# Nanobody substitutions against an HD domain-containing protein from Acidobacteriota

Target: MALHHHGDVGEASYATVPHMVRIYSKLGVFDWHAFAIVACIELCRGERDNPPLPRWLEEDYSRAIHELAETGISQFLQLKDVEDVRAVLSILAIAKGARLHAKFLLEFTDDELLELESKL

Starting nanobody (the binder, numbered sequentially): QVQLQESGGGLVQAGGSLRLSCAASGRTLSTHSMGWFRKAPGKEREFVAAIFRVTGVIYYADSVKGRFAFSRDNAKNTVYLQMNSLKPEDTAVYYCVALFFGRGSVRSPGAYDYWGQGTQVTVSS

Predicted complex (target, then binder):
């Protein structure tokens, strides 16, 4: 099953986060999709049409995000691609509550950030 | 796999309006930034507009700002391009495109993994 099918944002998507993190923590190799998809689910969770995180899932969901952040830290200095760096930084920002920074880290290339900057 | 189907093209007089639609397969709008490119005879593919998946930011080409409006309807898994004040130079095949969020620049045609088949827009003078 392609990982982008697991990227839907809703209660089913929230419930898959601990499972995805558990699976990826066992791989032993870096996987951009694990970071990007979890970041997207969390950053979109507050959108108007998306349901709230269920109470029964709160602890496992939060733990999964922090576990993914720890995995990202362990591999961070060995990353070569800017997109990989941005995805890990986005998860770290999420884990520390810096959500707006996490959105920008996840989604914008350098040129796109320069374009935004030019409009300030 | 992502499949994109455009509709709404046609012939219109200068100054007129058209609304393009792009129906996306599956849950594409949940995981992709969406955009529109166009190709006129003798010209390279030109960026028209894109909406970023996570931030919701919309970029327009300078040539269409103020005349075109990009929108999406997540419930219908569809994006729209409302084209107003059309000019003969807007004549082109318009392509709906999808880019997995964070995987490249929305203005770059080479970044997009998925392209629709295109819909012809012809603006007569």
């Amino acid at each position: 099953m392609a990982l982008h099918h697991h990227g839907d944002v809703g209660e089913a998507s929230y419930a898959t986060v601990p499972h995805m993190v558990r699976i990826y923590s066992k791989l032993g190799v870096f996987d951009w999709h694990a970071f990007a998809i979890v970041a997207c689910i969390e950053l979109c969770r507050g959108e108007r049409d998306n349901p709230p995180l269920p109470r029964w899932l709160e602890e496992d969901y939060s733990r999964a995000i922090h576990e993914l952040a720890e995995t990202g830290i362990s591999q961070f200095l060995q990353l070569k691609d800017v997109e990989d760096v941005r995805a890990v930084l986005s998860i770290l920002a999420i884990a520390k509550g810096a959500r707006l920074h996490a959105k920008f880290l996840l989604e914008f290339t350098d040129d796109e950030l320069l374009e935004l900057e030019s409009k300030l | 796999q992502v499949q994109l189907q455009e509709s709404g093209g046609g012939l219109v007089q200068a100054g007129g309006s058209l609304r393009l639609s792009c129906a996306a397969s599956g849950r594409t709008l949940s995981t992709h930034s969406m955009g529109w490119f166009r190709k006129a005879p003798g010209k390279e593919r030109e960026f028209v507009a894109a909406i970023f998946r996570v931030t919701g930011v919309i970029y327009y080409a300078d040539s269409v700002k103020g005349r075109f409006a990009f929108s999406r309807d997540n419930a219908k898994n569809t994006v729209y391009l409302q084209m107003n004040s059309l000019k003969p130079e807007d004549t082109a095949v318009y392509y709906c495109v999808a880019l997995f969020f964070g995987r490249g620049s929305v203005r770059s045609p080479g970044a997009y993994d998925y392209w629709g088949q295109g819909t012809q827009v012809t603006v007569s003078s």

All structures and outcomes here were computed, with no affinity measurements behind them.

## Trial 1: R53A

Here R53A kept predicted binding about steady, so it was not retained. In CDR2, Arg53 had formed a salt bridge with target Glu47. Alanine lost that, but kept the backbone hydrogen bond to target Glu107 and added one to target Arg48 as the pose shifted, which may have compensated.

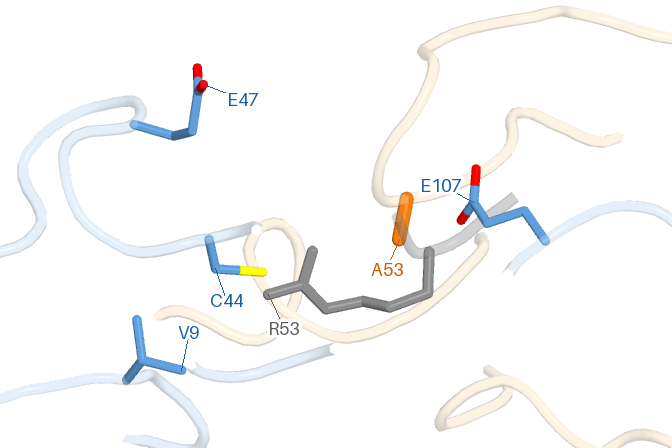
R53A near target Glu47 and Glu107, with the old side chain gray, the new one orange and target residues blue. The close-ups each come from a single predicted structure, whose polar contacts are dashed; some don't hold up in repeat predictions, and the text doesn't count them.

## Trial 2: S30R, V54I and V57I

Due to S30R, V54I and V57I together, the modelled interaction was reinforced, and this became the best design so far. In CDR1, Ser30 had only grazed the target, whereas arginine lay against its Gly7 and hydrogen-bonded to its Asn50. In CDR2, Ile54 added target Cys40 to valine's contacts, and Ile57 extended beyond target Phe108 to Phe104 and Leu116. The larger hydrophobic side chains plausibly filled space better, but no single substitution could be credited.

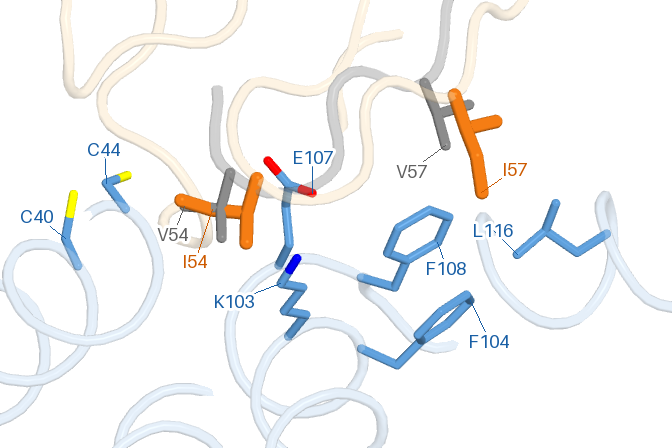
V54I and V57I with target Cys40, Phe104, Phe108 and Leu116.

## Trial 3: F101M

The model said F101M strengthened the interface, so it was carried forward. In CDR3, Phe101 had rested on target Ala36, Cys40 and Leu106, and methionine kept the latter two. The contacts did not explain the gain, though a flexible chain may have fitted this nonpolar patch better than a rigid ring.

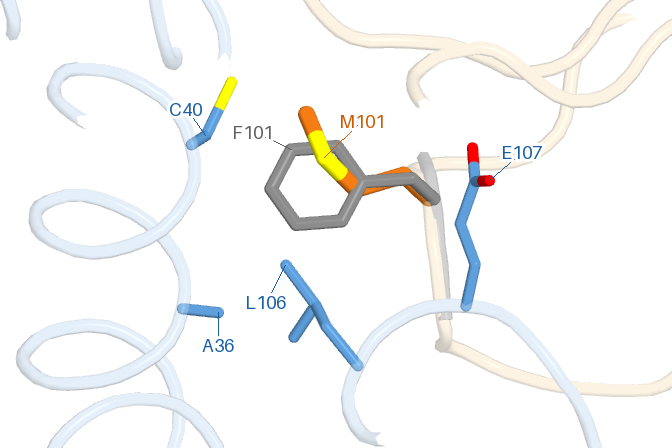
F101M beside target Ala36, Cys40 and Leu106.

## Trial 4: F52R

There was reason to expect that F52R made binding weaker, and phenylalanine stayed. Its ring in CDR2 had lain against target Glu107, Phe108 and Glu112. Arginine formed a salt bridge with Glu112 but gave up Phe108, while binder Ile57 lost target Leu116. The charge pair apparently could not repay the lost hydrophobic contact.

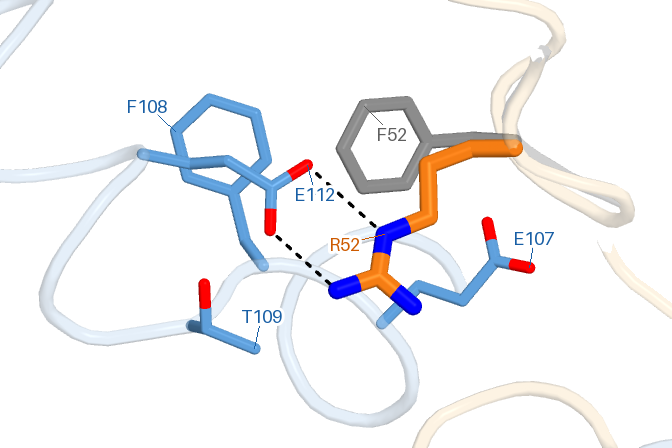
F52R among target Glu107, Phe108 and Glu112.

## Trial 5: S105R

Carrying S105R, the binder was predicted to attach about as firmly as the best design so far, which stood. This CDR3 substitution traded serine's hydrogen bond to target Glu112 for contact with target Thr109. Despite the acidic neighbor, arginine formed no salt bridge.

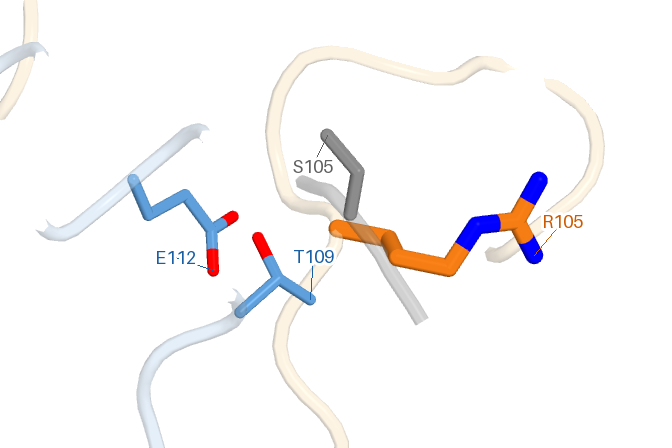
S105R near target Thr109 and Glu112.

## Trial 6: R27S

Here R27S left computed binding essentially unchanged and was not adopted. Arg27 in CDR1 had touched target Gly7 and formed a salt bridge with target Asp8, while serine made no lasting contact. That bridge to a target loop seemed to contribute little.

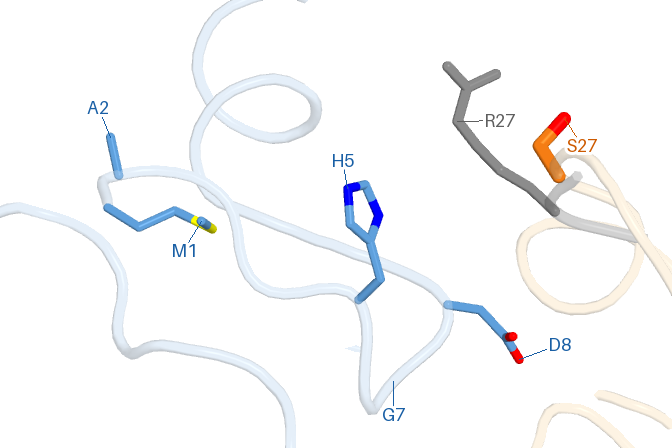
R27S near target Gly7 and Asp8.

## Trial 7: R103K

With R103K, the predicted interaction was undisturbed, and arginine was kept. Both residues leaned on target Trp32 from CDR3, suggesting that either long, positively charged side chain suited that ring.

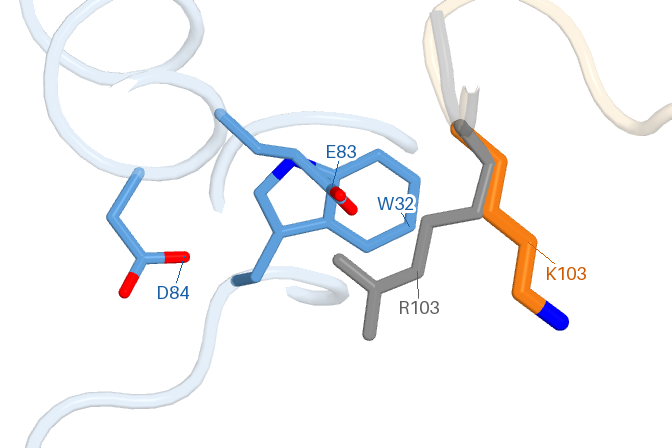
R103K beside target Trp32.

## Trial 8: T55A

The model said T55A weakened the interface, so it was dropped. Thr55 in CDR2 had touched target Phe104 and Phe108 and hydrogen-bonded to target Glu107 through both backbone and side chain. Alanine kept the backbone bond and Phe108, but lost Phe104 and the hydroxyl's bond, which probably accounted for the decline.

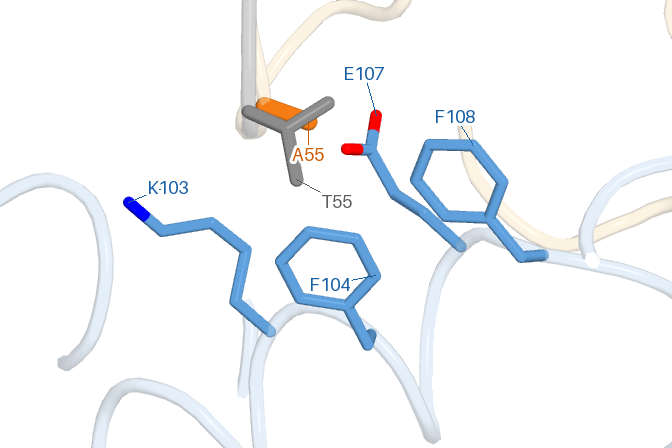
T55A with target Phe104, Glu107 and Phe108.

## Trial 9: T55N

There was reason to expect that T55N made binding much weaker, and it was discarded. The variant could not be placed reliably on the target, so its contacts were unknown. Asparagine can hydrogen-bond, but perhaps lacked the shape to bond target Glu107 while nestling against the neighboring phenylalanines, as threonine had.

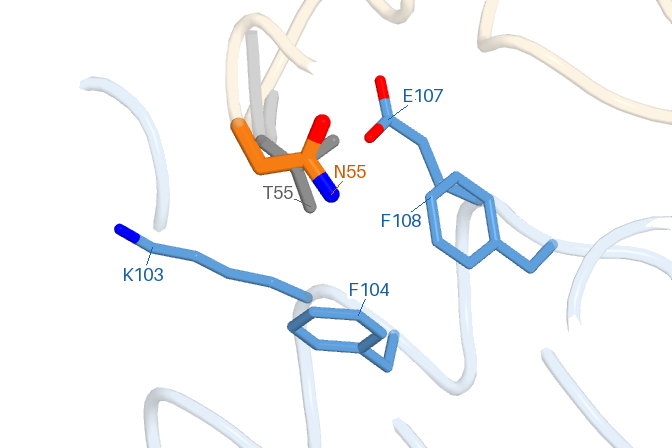
T55N laid onto the earlier design's pose, near target Phe104, Glu107 and Phe108.

## Trial 10: T55K

Carrying T55K, the binder was predicted to attach far less firmly, so Thr55 remained. Again, no trustworthy binding arrangement emerged. Lysine could in principle pair with target Glu107, but its length and charge probably suited the space beside target Lys103 and Phe104 poorly. All three replacements pointed to a need for threonine's compact mix of hydroxyl and methyl groups.

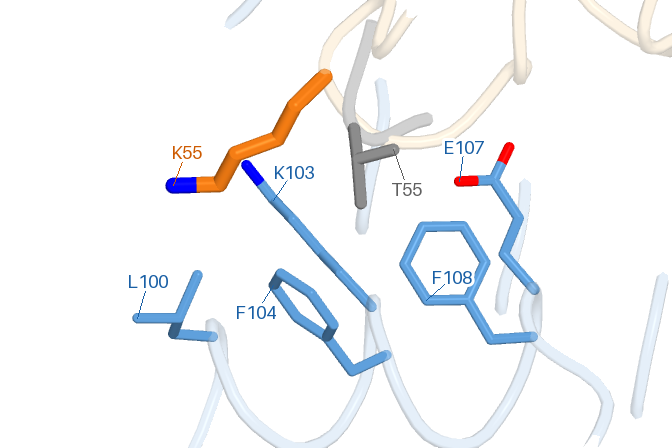
T55K laid onto the earlier design's pose, near target Lys103, Phe104, Glu107 and Phe108.

## Trial 11: F52Y

Here F52Y lowered predicted binding and was set aside. Tyrosine kept phenylalanine's contacts and added a hydrogen bond to target Glu112. However, binder Ile57 lost target Leu116, and binder Tyr59 lost its bond to the Glu112 backbone, just as with F52R. A polar tip at position 52 seemed to unsettle its neighbors.

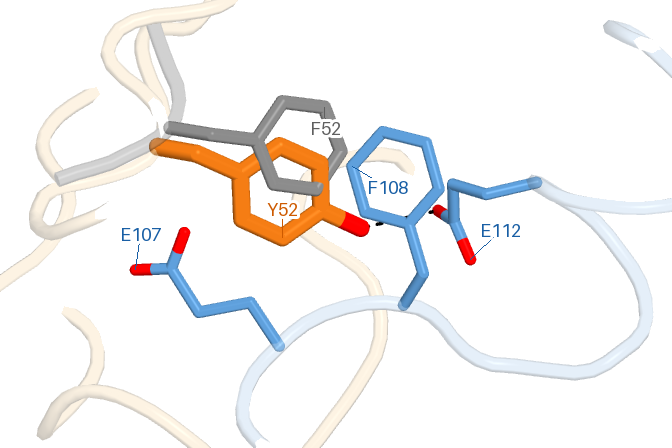
F52Y among target Glu107, Phe108 and Glu112.

## Trial 12: R30Y

Due to R30Y, the computed interaction was reinforced, giving a new best design so far. Arginine's hydrogen bond to target Asn50 gave way to contacts with target Asp8, Val9, Cys40 and Ile41, and binder Arg53 gained a salt bridge with Asp8. The ring likely helped by covering a mostly nonpolar patch between a loop and a helix.

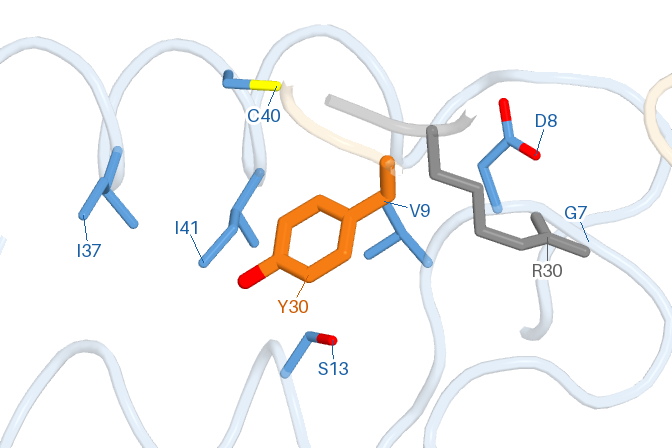
R30Y with target Asp8, Val9, Cys40 and Ile41.

## Trial 13: I58H, Y59W and M101W

The model said I58H, Y59W and M101W together weakened the interface, and none was kept. Position 58 in CDR2 had no steady contact before or after. Next door, Trp59 stayed against target Glu112 and Glu115 and touched Leu116, but lost tyrosine's Phe108 contact and its hydrogen bonds to the target backbone. Trp101 touched the same residues as methionine, which by then included target Ala36.

Elsewhere, binder Tyr30 lost target Val9 and binder Ile57 lost target Leu116. The bulky tryptophans may have displaced these contacts, but the individual effects could not be separated.

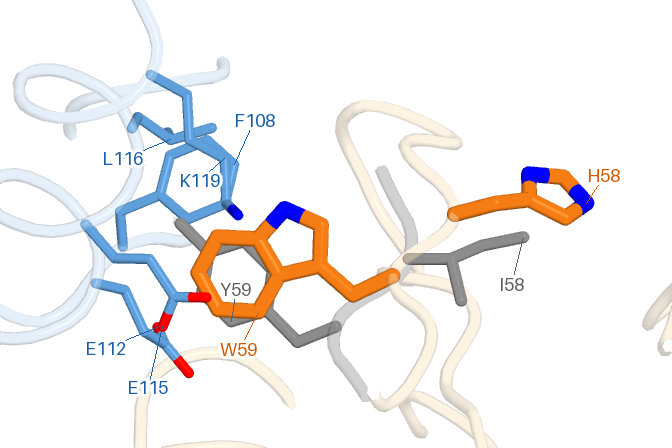
Y59W and I58H, shown with target Phe108, Glu112, Glu115 and Leu116.

## Trial 14: Y59F

There was reason to expect that Y59F made binding stronger, and it joined the best design so far. Phenylalanine lay along target Glu112, Glu115 and Leu116, without tyrosine's Phe108 contact or its hydrogen bonds to the backbone of Glu112 and Leu116. Binder Tyr30 and Arg53 also let go of target Asp8. These losses did not explain the gain, though burying the hydroxyl may have cost more than its bonds returned.

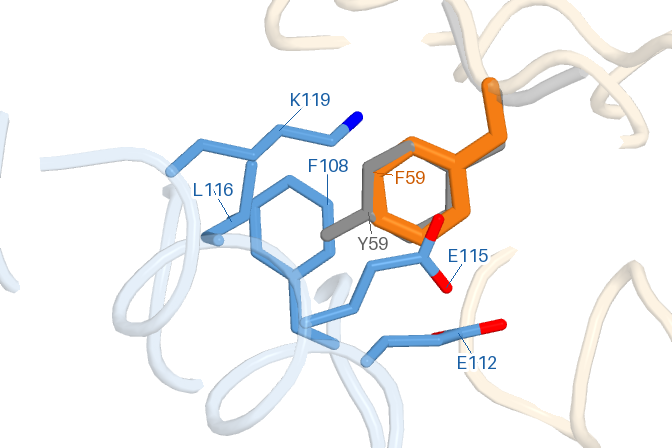
Y59F beside target Glu112, Glu115 and Leu116.

## Trial 15: I54V, G104Q and S105G

Carrying I54V, G104Q and S105G, the binder was predicted to attach less firmly, so these were left out. Val54 kept target Lys103 and Glu107 but lost Cys40 and Leu43. Positions 104 and 105 in CDR3 only brushed the target before and after. The pose shifted, separating binder Tyr30 from target Val9 and binder Phe100 from target Trp32. Reduced hydrophobic contact was a plausible cause, though no substitution was tested alone.

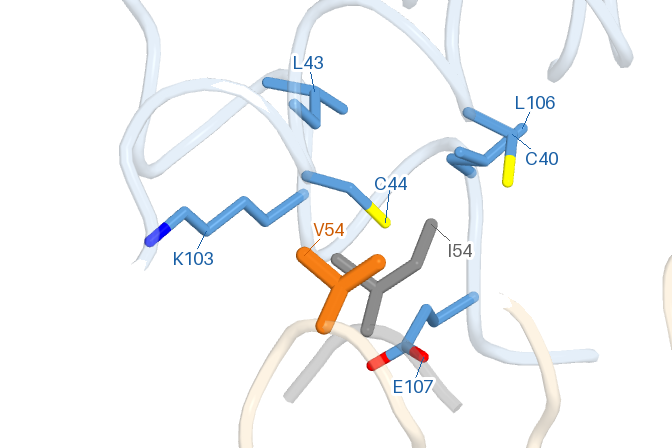
I54V with target Cys40, Leu43, Lys103 and Glu107.

## The final design

The overall best came from trial 14 and carried S30Y, V54I, V57I, Y59F and F101M. It was predicted to bind far better than the start, with a confidently modelled interface.

Final sequence: QVQLQESGGGLVQAGGSLRLSCAASGRTLYTHSMGWFRKAPGKEREFVAAIFRITGIIFYADSVKGRFAFSRDNAKNTVYLQMNSLKPEDTAVYYCVALFMGRGSVRSPGAYDYWGQGTQVTVSS

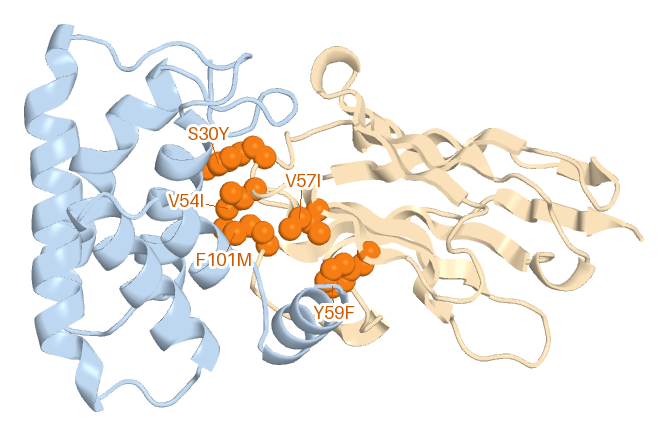
The final complex, with the target pale blue, the binder pale orange and side chains differing from the start as orange spheres.

## What this target wants from a binder

The predictions favored a hydrophobic CDR2 around target Phe104, Phe108 and Leu116, anchored to target Glu107 by backbone hydrogen bonds from binder positions 53 to 55. They preferred threonine at 55, phenylalanine at 52 and 59, and isoleucine at 54 and 57, although the isoleucines were never tested alone. Outside CDR2, they favored tyrosine at 30 against target Val9, and methionine at 101 against target Ala36, Cys40 and Leu106.

Binder positions 27, 53, 103 and 105 tolerated the substitutions tried. The predictions argued against replacing Thr55, especially with asparagine or lysine, against a polar tip at 52, and more tentatively against tryptophan at 59 and 101. Overall, well-fitted nonpolar side chains appeared to matter more than extra salt bridges or hydrogen bonds.